# Nanobody variants against a PARP-type domain-containing protein

The target was a PARP-type domain-containing protein from a Candidatus Rokubacteria bacterium.

Target sequence: MNTQEALRRLIRRKLSDGRLPSDRIPTVWGTPSDGEKCDACDSILAKDQLLMEGTSLAGGRPVQFHVTCFQIWDEERRVLDGEAHRSSS

Starting nanobody, numbered sequentially along the chain: QVQLQESGGGLVQAGGSLRLSCAASGNSFSSLLMGWYRQAPGKEREFVAGILNDYSFSADSVKGRFTISRDNAKNTVYLQMNSLKPEDTAVYYCAAEDPLTGEKYWGQGTQVTVSS

Backbone model:
């Protein structure tokens, strides 16, 4: 199994069960990691690895990601949003 | 492969402004995480600002003063630096990262010197 494929499946599951927000994050901050945990993959970011973080439009607590996890989350949440629009029409 | 070429560095007075450019060659420019890093003498290279898709973001130390933008038609990313301080003096590097594979590419750097 492709590592990226496994990560994408995990993120899709977390979107479906609400562990990750499905709304856009309007403002993103970048900072070098000091051992934070990625909310997508649950792994610890390496020291000085870029941490992307922010709060979705729905509000709630901030989420934080690896760059790769953020990209996959953003792709998958858009797919989920597109599916919701098609179903309601 | 991606090749990056920075330009626009120079000497500027404190409180002044400068605009850096980074021209990229290669495929898929619009899908890359484009960013700027800087390294002052004797210090580690640090993140300054990045742009991924329609998200732009910056380090806290430059928030409100530096703005990153890109022009996909020209395969170019820009760093607008306002309200410059002597502590912004560094070599500024353009960087590209494939957000899905994590592969990184670096430019050769451009010097920015802010005099008091």
């Amino acid at each position: 199994m492709n590592t990226q494929e496994a990560l994408r499946r995990l993120i899709r599951r977390k979107l479906s069960d609400g562990r990750l927000p499905s709304d856009r994050i309007p403002t993103v901050w970048g900072t070098p990691s000091d051992g934070e945990k990625c909310d997508a993959c649950d792994s610890i970011l390496a020291k000085d690895q870029l941490l992307m973080e922010g709060t979705s439009l729905a509000g709630g607590r901030p989420v934080q990601f690896h760059v790769t996890c953020f990209q996959i989350w953003d792709e998958e949440r858009r797919v989920l949003d597109g599916e919701a629009h098609r179903s309601s029409s | 492969q991606v090749q990056l070429q920075e330009s626009g560095g120079g000497l500027v007075q404190a409180g002044g402004s400068l605009r850096l450019s980074c021209a990229a060659s290669g495929n898929s420019f619009s899908s890359l995480l484009m960013g700027w890093y800087r390294q002052a003498p004797g210090k580690e290279r640090e993140f300054v600002a990045g742009i991924l898709n329609d998200y732009s973001f910056s380090a806290d130390s430059v928030k409100g003063r530096f703005t990153i933008s890109r022009d996909n038609a020209k395969n170019t990313v820009y760093l607008q630096m306002n309200s410059l301080k002597p502590e912004d003096t560094a070599v500024y590097y353009c960087a590209a990262e494939d957000p899905l594979t994590g592969e990184k590419y670096w430019g050769q750097g451009t010097q920015v010197t802010v005099s008091s």

All structures and effects on binding described here were computed, and none was measured.

## D54G and E97Q

The first variant, combining D54G in CDR2 with E97Q in CDR3, ranked lower than the starting design. Binder D54 had formed a salt bridge with target R78 while lying near the like-charged D74, and binder E97 had only grazed target V67. The variant could not be placed reliably on the target, so it was unclear which lost carboxylate mattered.

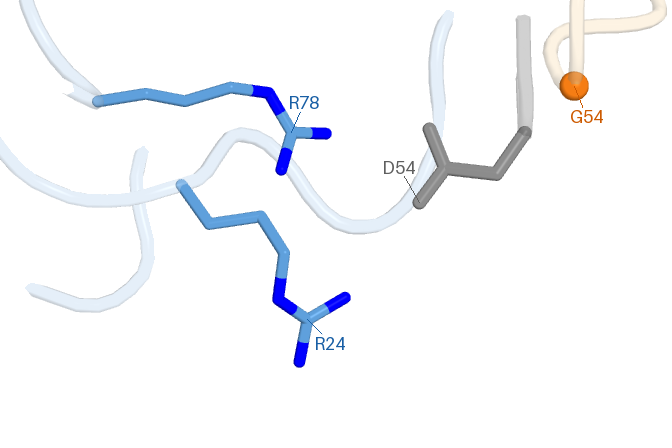
D54G near target R24 and R78, with the old side chain in gray, the new one in orange and target residues in blue. Throughout, dashed lines are the polar contacts of just the one model drawn; the text goes by what most predictions agree on, which may be fewer bonds.

## L100N

Predicted binding was weaker with L100N. This CDR3 leucine had rested against target Q4, Q71 and I72, and asparagine gave no dependable model of the complex. A short, polar side chain probably covered that patch poorly.

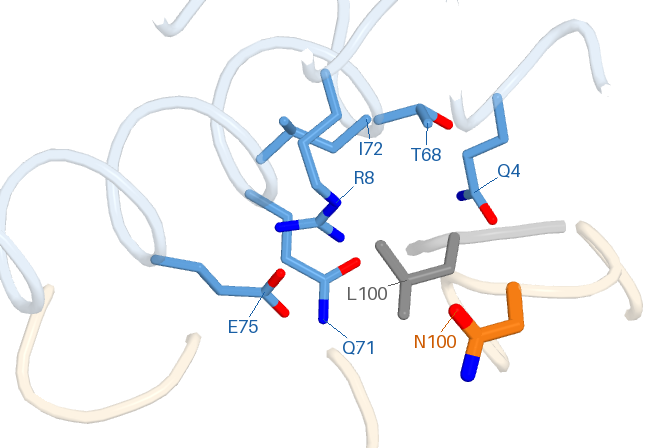
L100N among target Q4, T68, Q71, I72 and E75.

## L33F and L52A

Pairing L33F in CDR1 with L52A in CDR2 left computed binding about the same. Binder F33 kept the leucine's contact with target V67 and also reached L50, while binder A52 still touched target F70 and added Q71. Binder S31 and N53 gained hydrogen bonds with target Q71, but binder Y55 lost its bond to target D74. These changes may have cancelled out, and the starting design remained the running best.

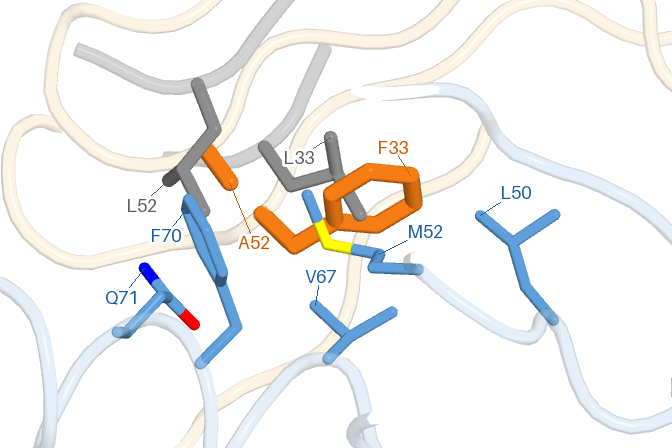
L33F and L52A beside target L50, V67, F70 and Q71.

## D54G and D98E

D54G, this time with D98E in CDR3, made no appreciable difference to the ranking. Glycine gave up the salt bridge to target R78, and neither acid at binder position 98 engaged the target consistently. The nanobody shifted, bringing its L33, L52 and Y55 against target L50, V67 and Q71, respectively, while its Y55 and F57 left target V28. The salt bridge thus seemed dispensable, at least in this combination.

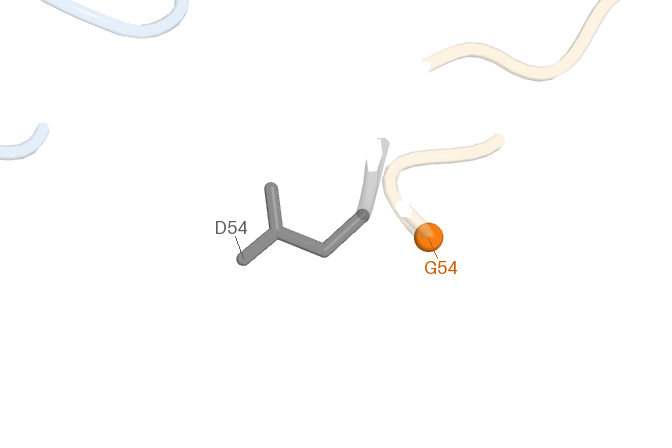
D54G, with the old binder overlaid on the new pose and no target residue near enough to draw.

## L100Y

L100Y brought a predicted gain and became the running best. Binder Y100 retained the leucine's contacts with target Q4 and Q71, exchanged I72 for E75, and hydrogen-bonded to Q71 and E75. Tyrosine offers both a broad ring and a hydroxyl, which plausibly suited this largely polar patch better than a purely aliphatic side chain.

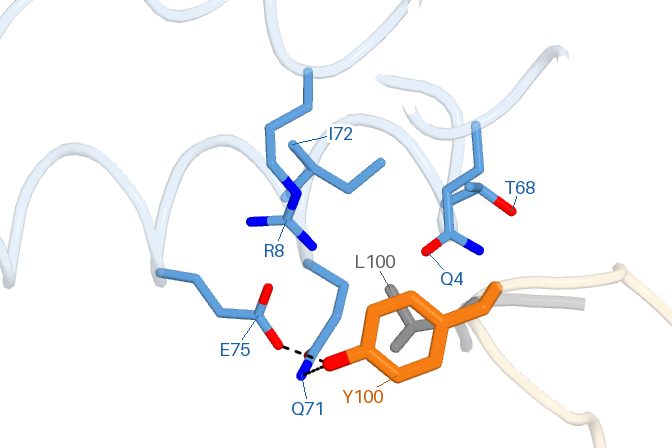
L100Y among target Q4, Q71, I72 and E75.

## L52I and Y55F

With L52I and Y55F added to CDR2, computed binding went down sharply. Binder L52, which touched target M52 in the running best, contacted V67 and Q71 as isoleucine. Binder Y55 had lain against target V28, F70 and D74, hydrogen-bonding to D74, whereas phenylalanine kept only F70. The salt bridge from binder D54 also disappeared, as did the contacts of binder P99 with target T68 and Q71. The missing hydroxyl may have contributed, but its effect could not be separated from that of the β-branched isoleucine.

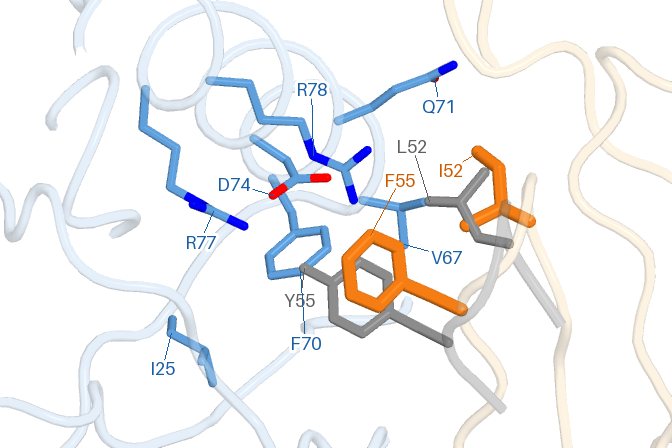
L52I and Y55F near target V67, F70, Q71 and D74.

## F57T

F57T alone was predicted to bind far more weakly. The CDR2 phenylalanine had covered target V28, W29, G30, L50 and M52, a mostly nonpolar surface formed largely by strands. With threonine, no convincing binding mode emerged. The small polar side chain presumably could not replace the ring, pointing to F57 as an anchor.

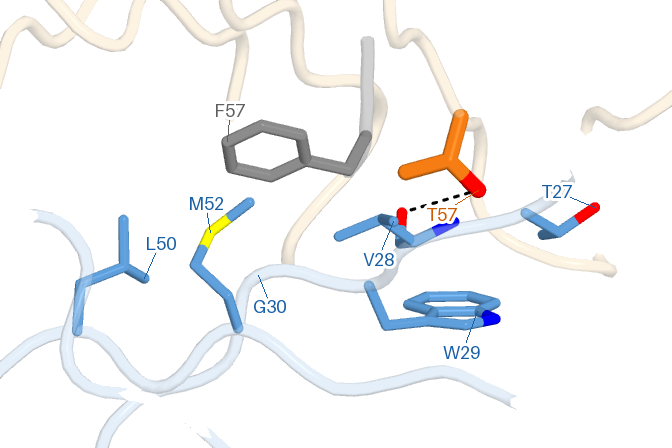
F57T against target V28, W29, G30, L50 and M52.

## Y55W and S56A

The CDR2 pair Y55W and S56A ranked lower than the running best. Binder W55 preserved the tyrosine's contacts, including the hydrogen bond to target D74, and extended to I25. Binder position 56 brushed target V28 as either serine or alanine. Apart from binder L52 leaving target M52, the contacts offered little explanation for the decline.

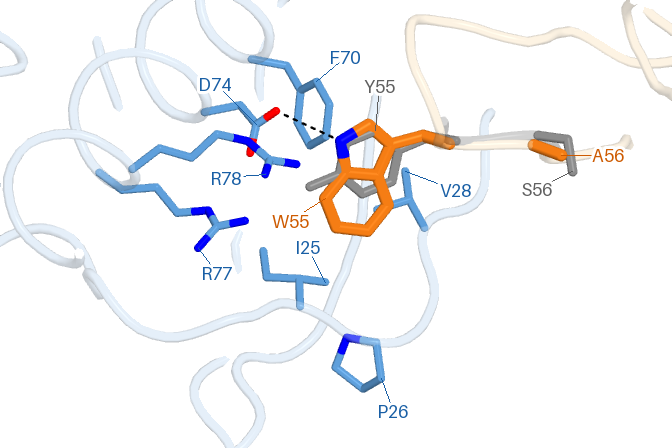
Y55W and S56A near target I25, V28, F70 and D74.

## D54Y and Y100Q

Combining D54Y with Y100Q produced a predicted loss. Neither new residue held a persistent contact, so the salt bridge to target R78 vanished along with the tyrosine's interactions with target Q4, Q71 and E75. The nanobody moved, and its P99 came away from target Q71. Glutamine can form hydrogen bonds but may have lacked the rigid surface to settle here, although D54Y could also have been responsible.

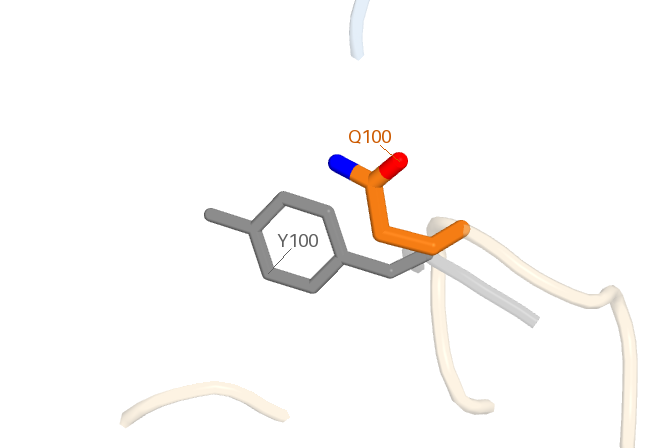
Y100Q, with the old binder overlaid on the new pose and no target residue within drawing range.

## P99I and Y100F

Computed binding also went down with P99I and Y100F in CDR3. Binder I99 kept the proline's backbone hydrogen bond to target T68 and its contact with Q71, and added V67. Binder F100 lay against target Q4 and T68, without the tyrosine's bonds to Q71 and E75, and binder D54 lost its salt bridge. This was consistent with a useful hydroxyl at position 100, though removing proline may also have loosened the loop.

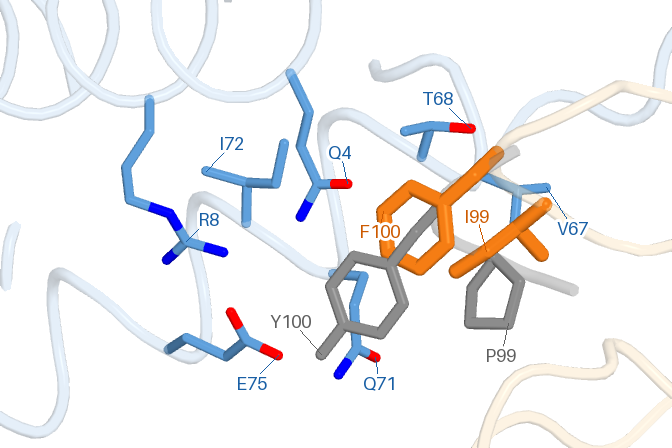
P99I and Y100F near target Q4, V67, T68, Q71 and E75.

## S58T and P99G

The variant carrying S58T in CDR2 and P99G in CDR3 was predicted to bind more weakly. Binder position 58 lost its faint contact with target G30. Binder G99 made backbone hydrogen bonds with target V67 and T68 but no longer leaned on Q71. The pose changed, adding contacts for binder L33 and L52 while separating binder N53, F57 and Y100 from target Q71, V28 and Q4, respectively. Glycine's flexibility was one possible cause.

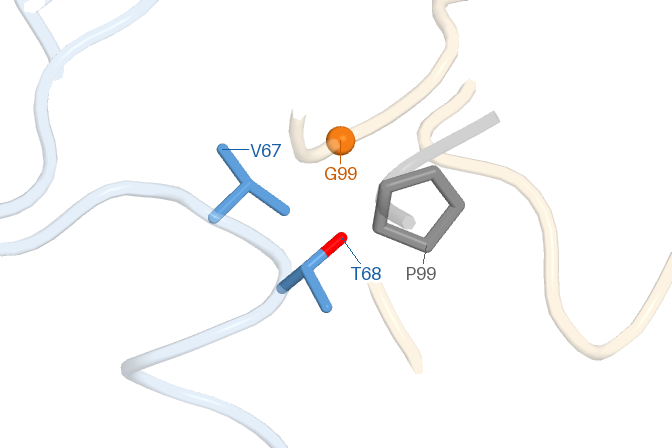
P99G beside target V67 and T68, with the old binder overlaid on the new pose.

## S58Q

Predicted binding was essentially unchanged by S58Q. The binder's serine had just reached target G30, and glutamine skimmed W29 and G30. This side chain appeared to be peripheral, and the mutation was not carried forward.

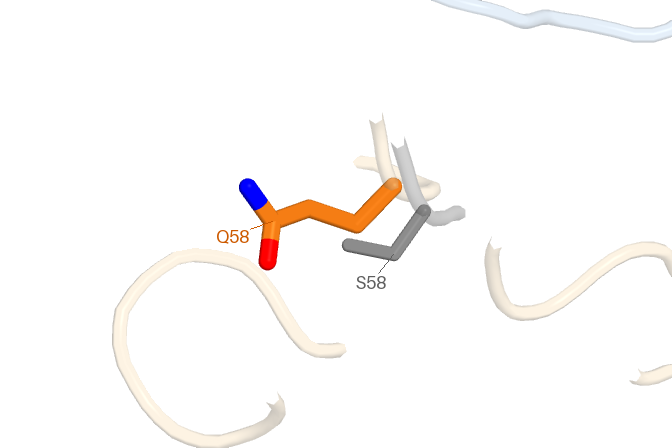
S58Q, with no target residue close enough to be shown.

## F57Y and Y100D

F57Y together with Y100D caused a large predicted loss, and the complex could not be modelled with confidence. The first mutation added a hydroxyl to the ring that had covered the target's nonpolar strand surface. The second replaced a ring with a short acid where the tyrosine had bonded to target E75, inviting charge repulsion. Either could have been damaging.

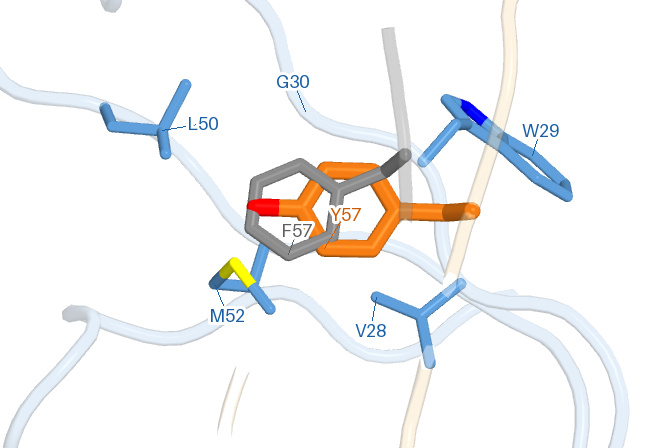
F57Y against target V28, W29, G30, L50 and M52.

## S58N and Y100S

S58N with Y100S ranked far lower and yielded no reliable pose. Serine kept a hydroxyl at binder position 100 but was probably too short to span target Q4, Q71 and E75. Since position 58 had tolerated glutamine, Y100S was the likelier cause, although neither mutation was tested alone.

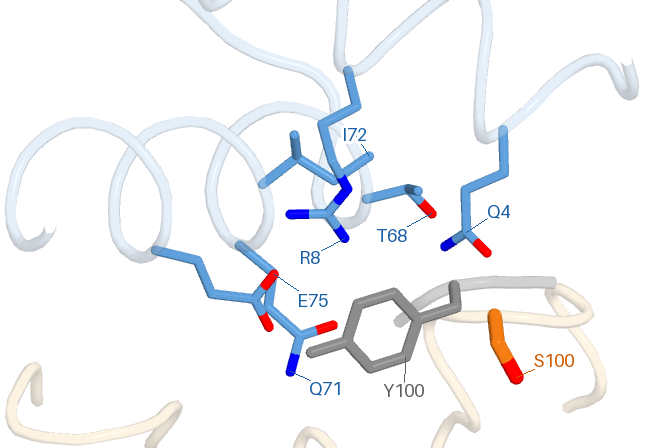
Y100S among target Q4, Q71, I72 and E75.

## L33W

Predicted binding was much weaker with L33W. The CDR1 leucine had sat against target V67, and tryptophan left the nanobody without a well-defined placement. Phenylalanine had been accepted here alongside L52A, so the indole may have been too large for the space, particularly with leucine still at binder position 52.

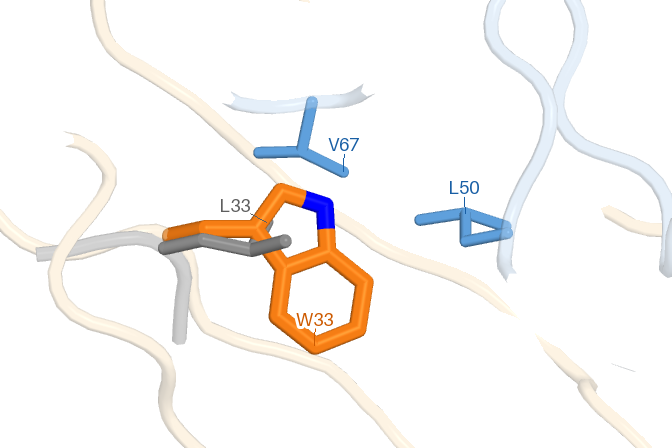
L33W beside target L50 and V67.

## N53Q and P99Q

Computed binding fell steeply with N53Q in CDR2 and P99Q in CDR3. Binder N53 had hydrogen-bonded to target Q71, and binder P99 had rested on that same residue while its backbone bonded to target T68. No trustworthy pose remained. Lengthening the amide and freeing the loop might each have disturbed the fit around Q71.

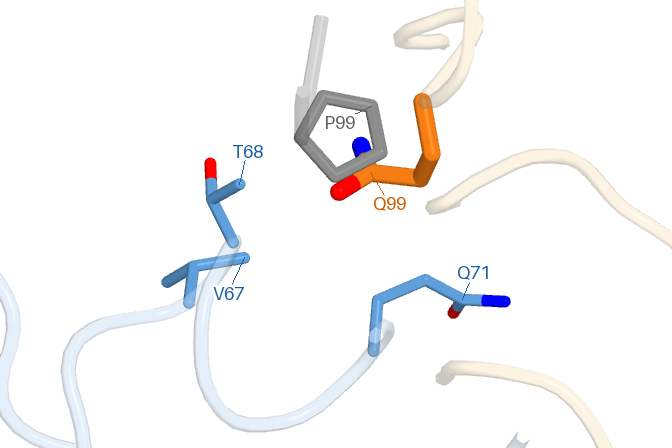
P99Q near target V67, T68 and Q71.

## L52F and S56A

With L52F and S56A, the nanobody was predicted to bind far more tightly, and this variant became the running best. Where binder L52 had touched target M52, F52 lay against V67, T68 and Q71 on the target helix. Binder position 56 lost its slight contact with target V28.

The nanobody shifted, bringing its L33 onto target L50, its framework F47 onto P32 and its Y55 onto Q71. Binder Y55 left target V28, and both the salt bridge from binder D54 and the backbone bond from binder P99 to target T68 were lost. A broad ring seated on the helix was the most plausible source of the gain, but S56A, seen earlier only with Y55W, could not be excluded.

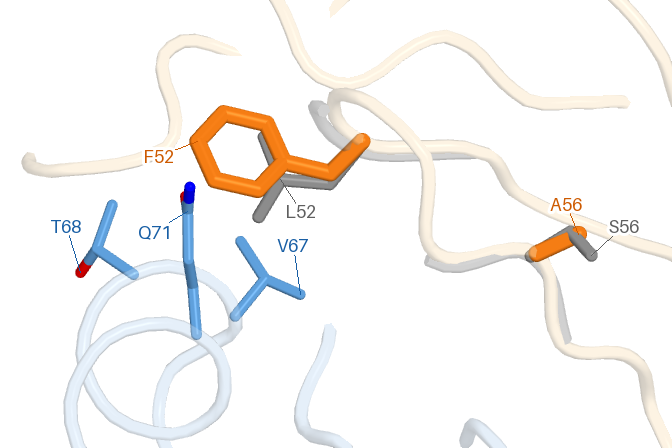
L52F and S56A with target V67, T68 and Q71, the old binder overlaid on the new pose.

## What the predictions favor against this target

The best design overall carried L52F, S56A and L100Y. It ranked far higher than the start, with moderate confidence in its modelled interface.

Final sequence: QVQLQESGGGLVQAGGSLRLSCAASGNSFSSLLMGWYRQAPGKEREFVAGIFNDYAFSADSVKGRFTISRDNAKNTVYLQMNSLKPEDTAVYYCAAEDPYTGEKYWGQGTQVTVSS

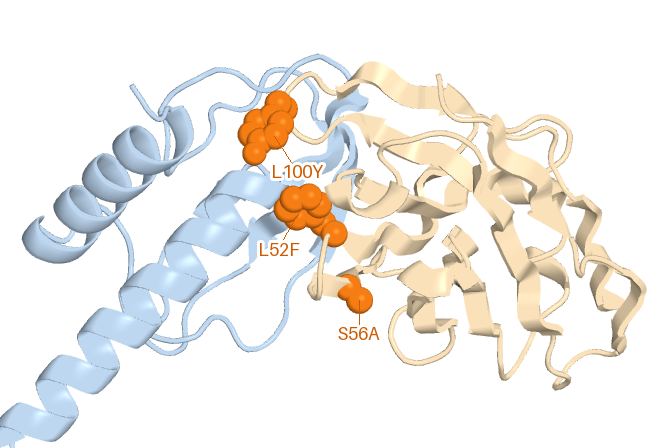
The final complex, with the target in pale blue, the binder in pale orange and side chains differing from the start as orange spheres.

The predictions favored aromatic and hydrophobic cover over two target surfaces. On the strands, binder F57 covered W29, G30 and M52, F47 covered G30, P32 and L50, and L33 linked L50 to the helical V67. The binder's S58 backbone, D60, K63, E97 and K104 added hydrogen bonds along this region. On the helix, the favored arrangement was phenylalanine at binder position 52, asparagine at 53 bonding to target Q71, and tyrosine at 55 resting on F70 and bonding to D74.

In CDR3, the predictions preferred proline at 99, although it was only replaced in double mutants, and tyrosine at 100. In the final pose both touched target T68 and made backbone bonds to Q49, so the earlier bonds from Y100 to Q71 and E75 were not a fixed requirement. Neither was the salt bridge from binder D54.

The computed results argued against a small polar residue at binder position 57, tryptophan at 33, and short polar or acidic side chains at 100.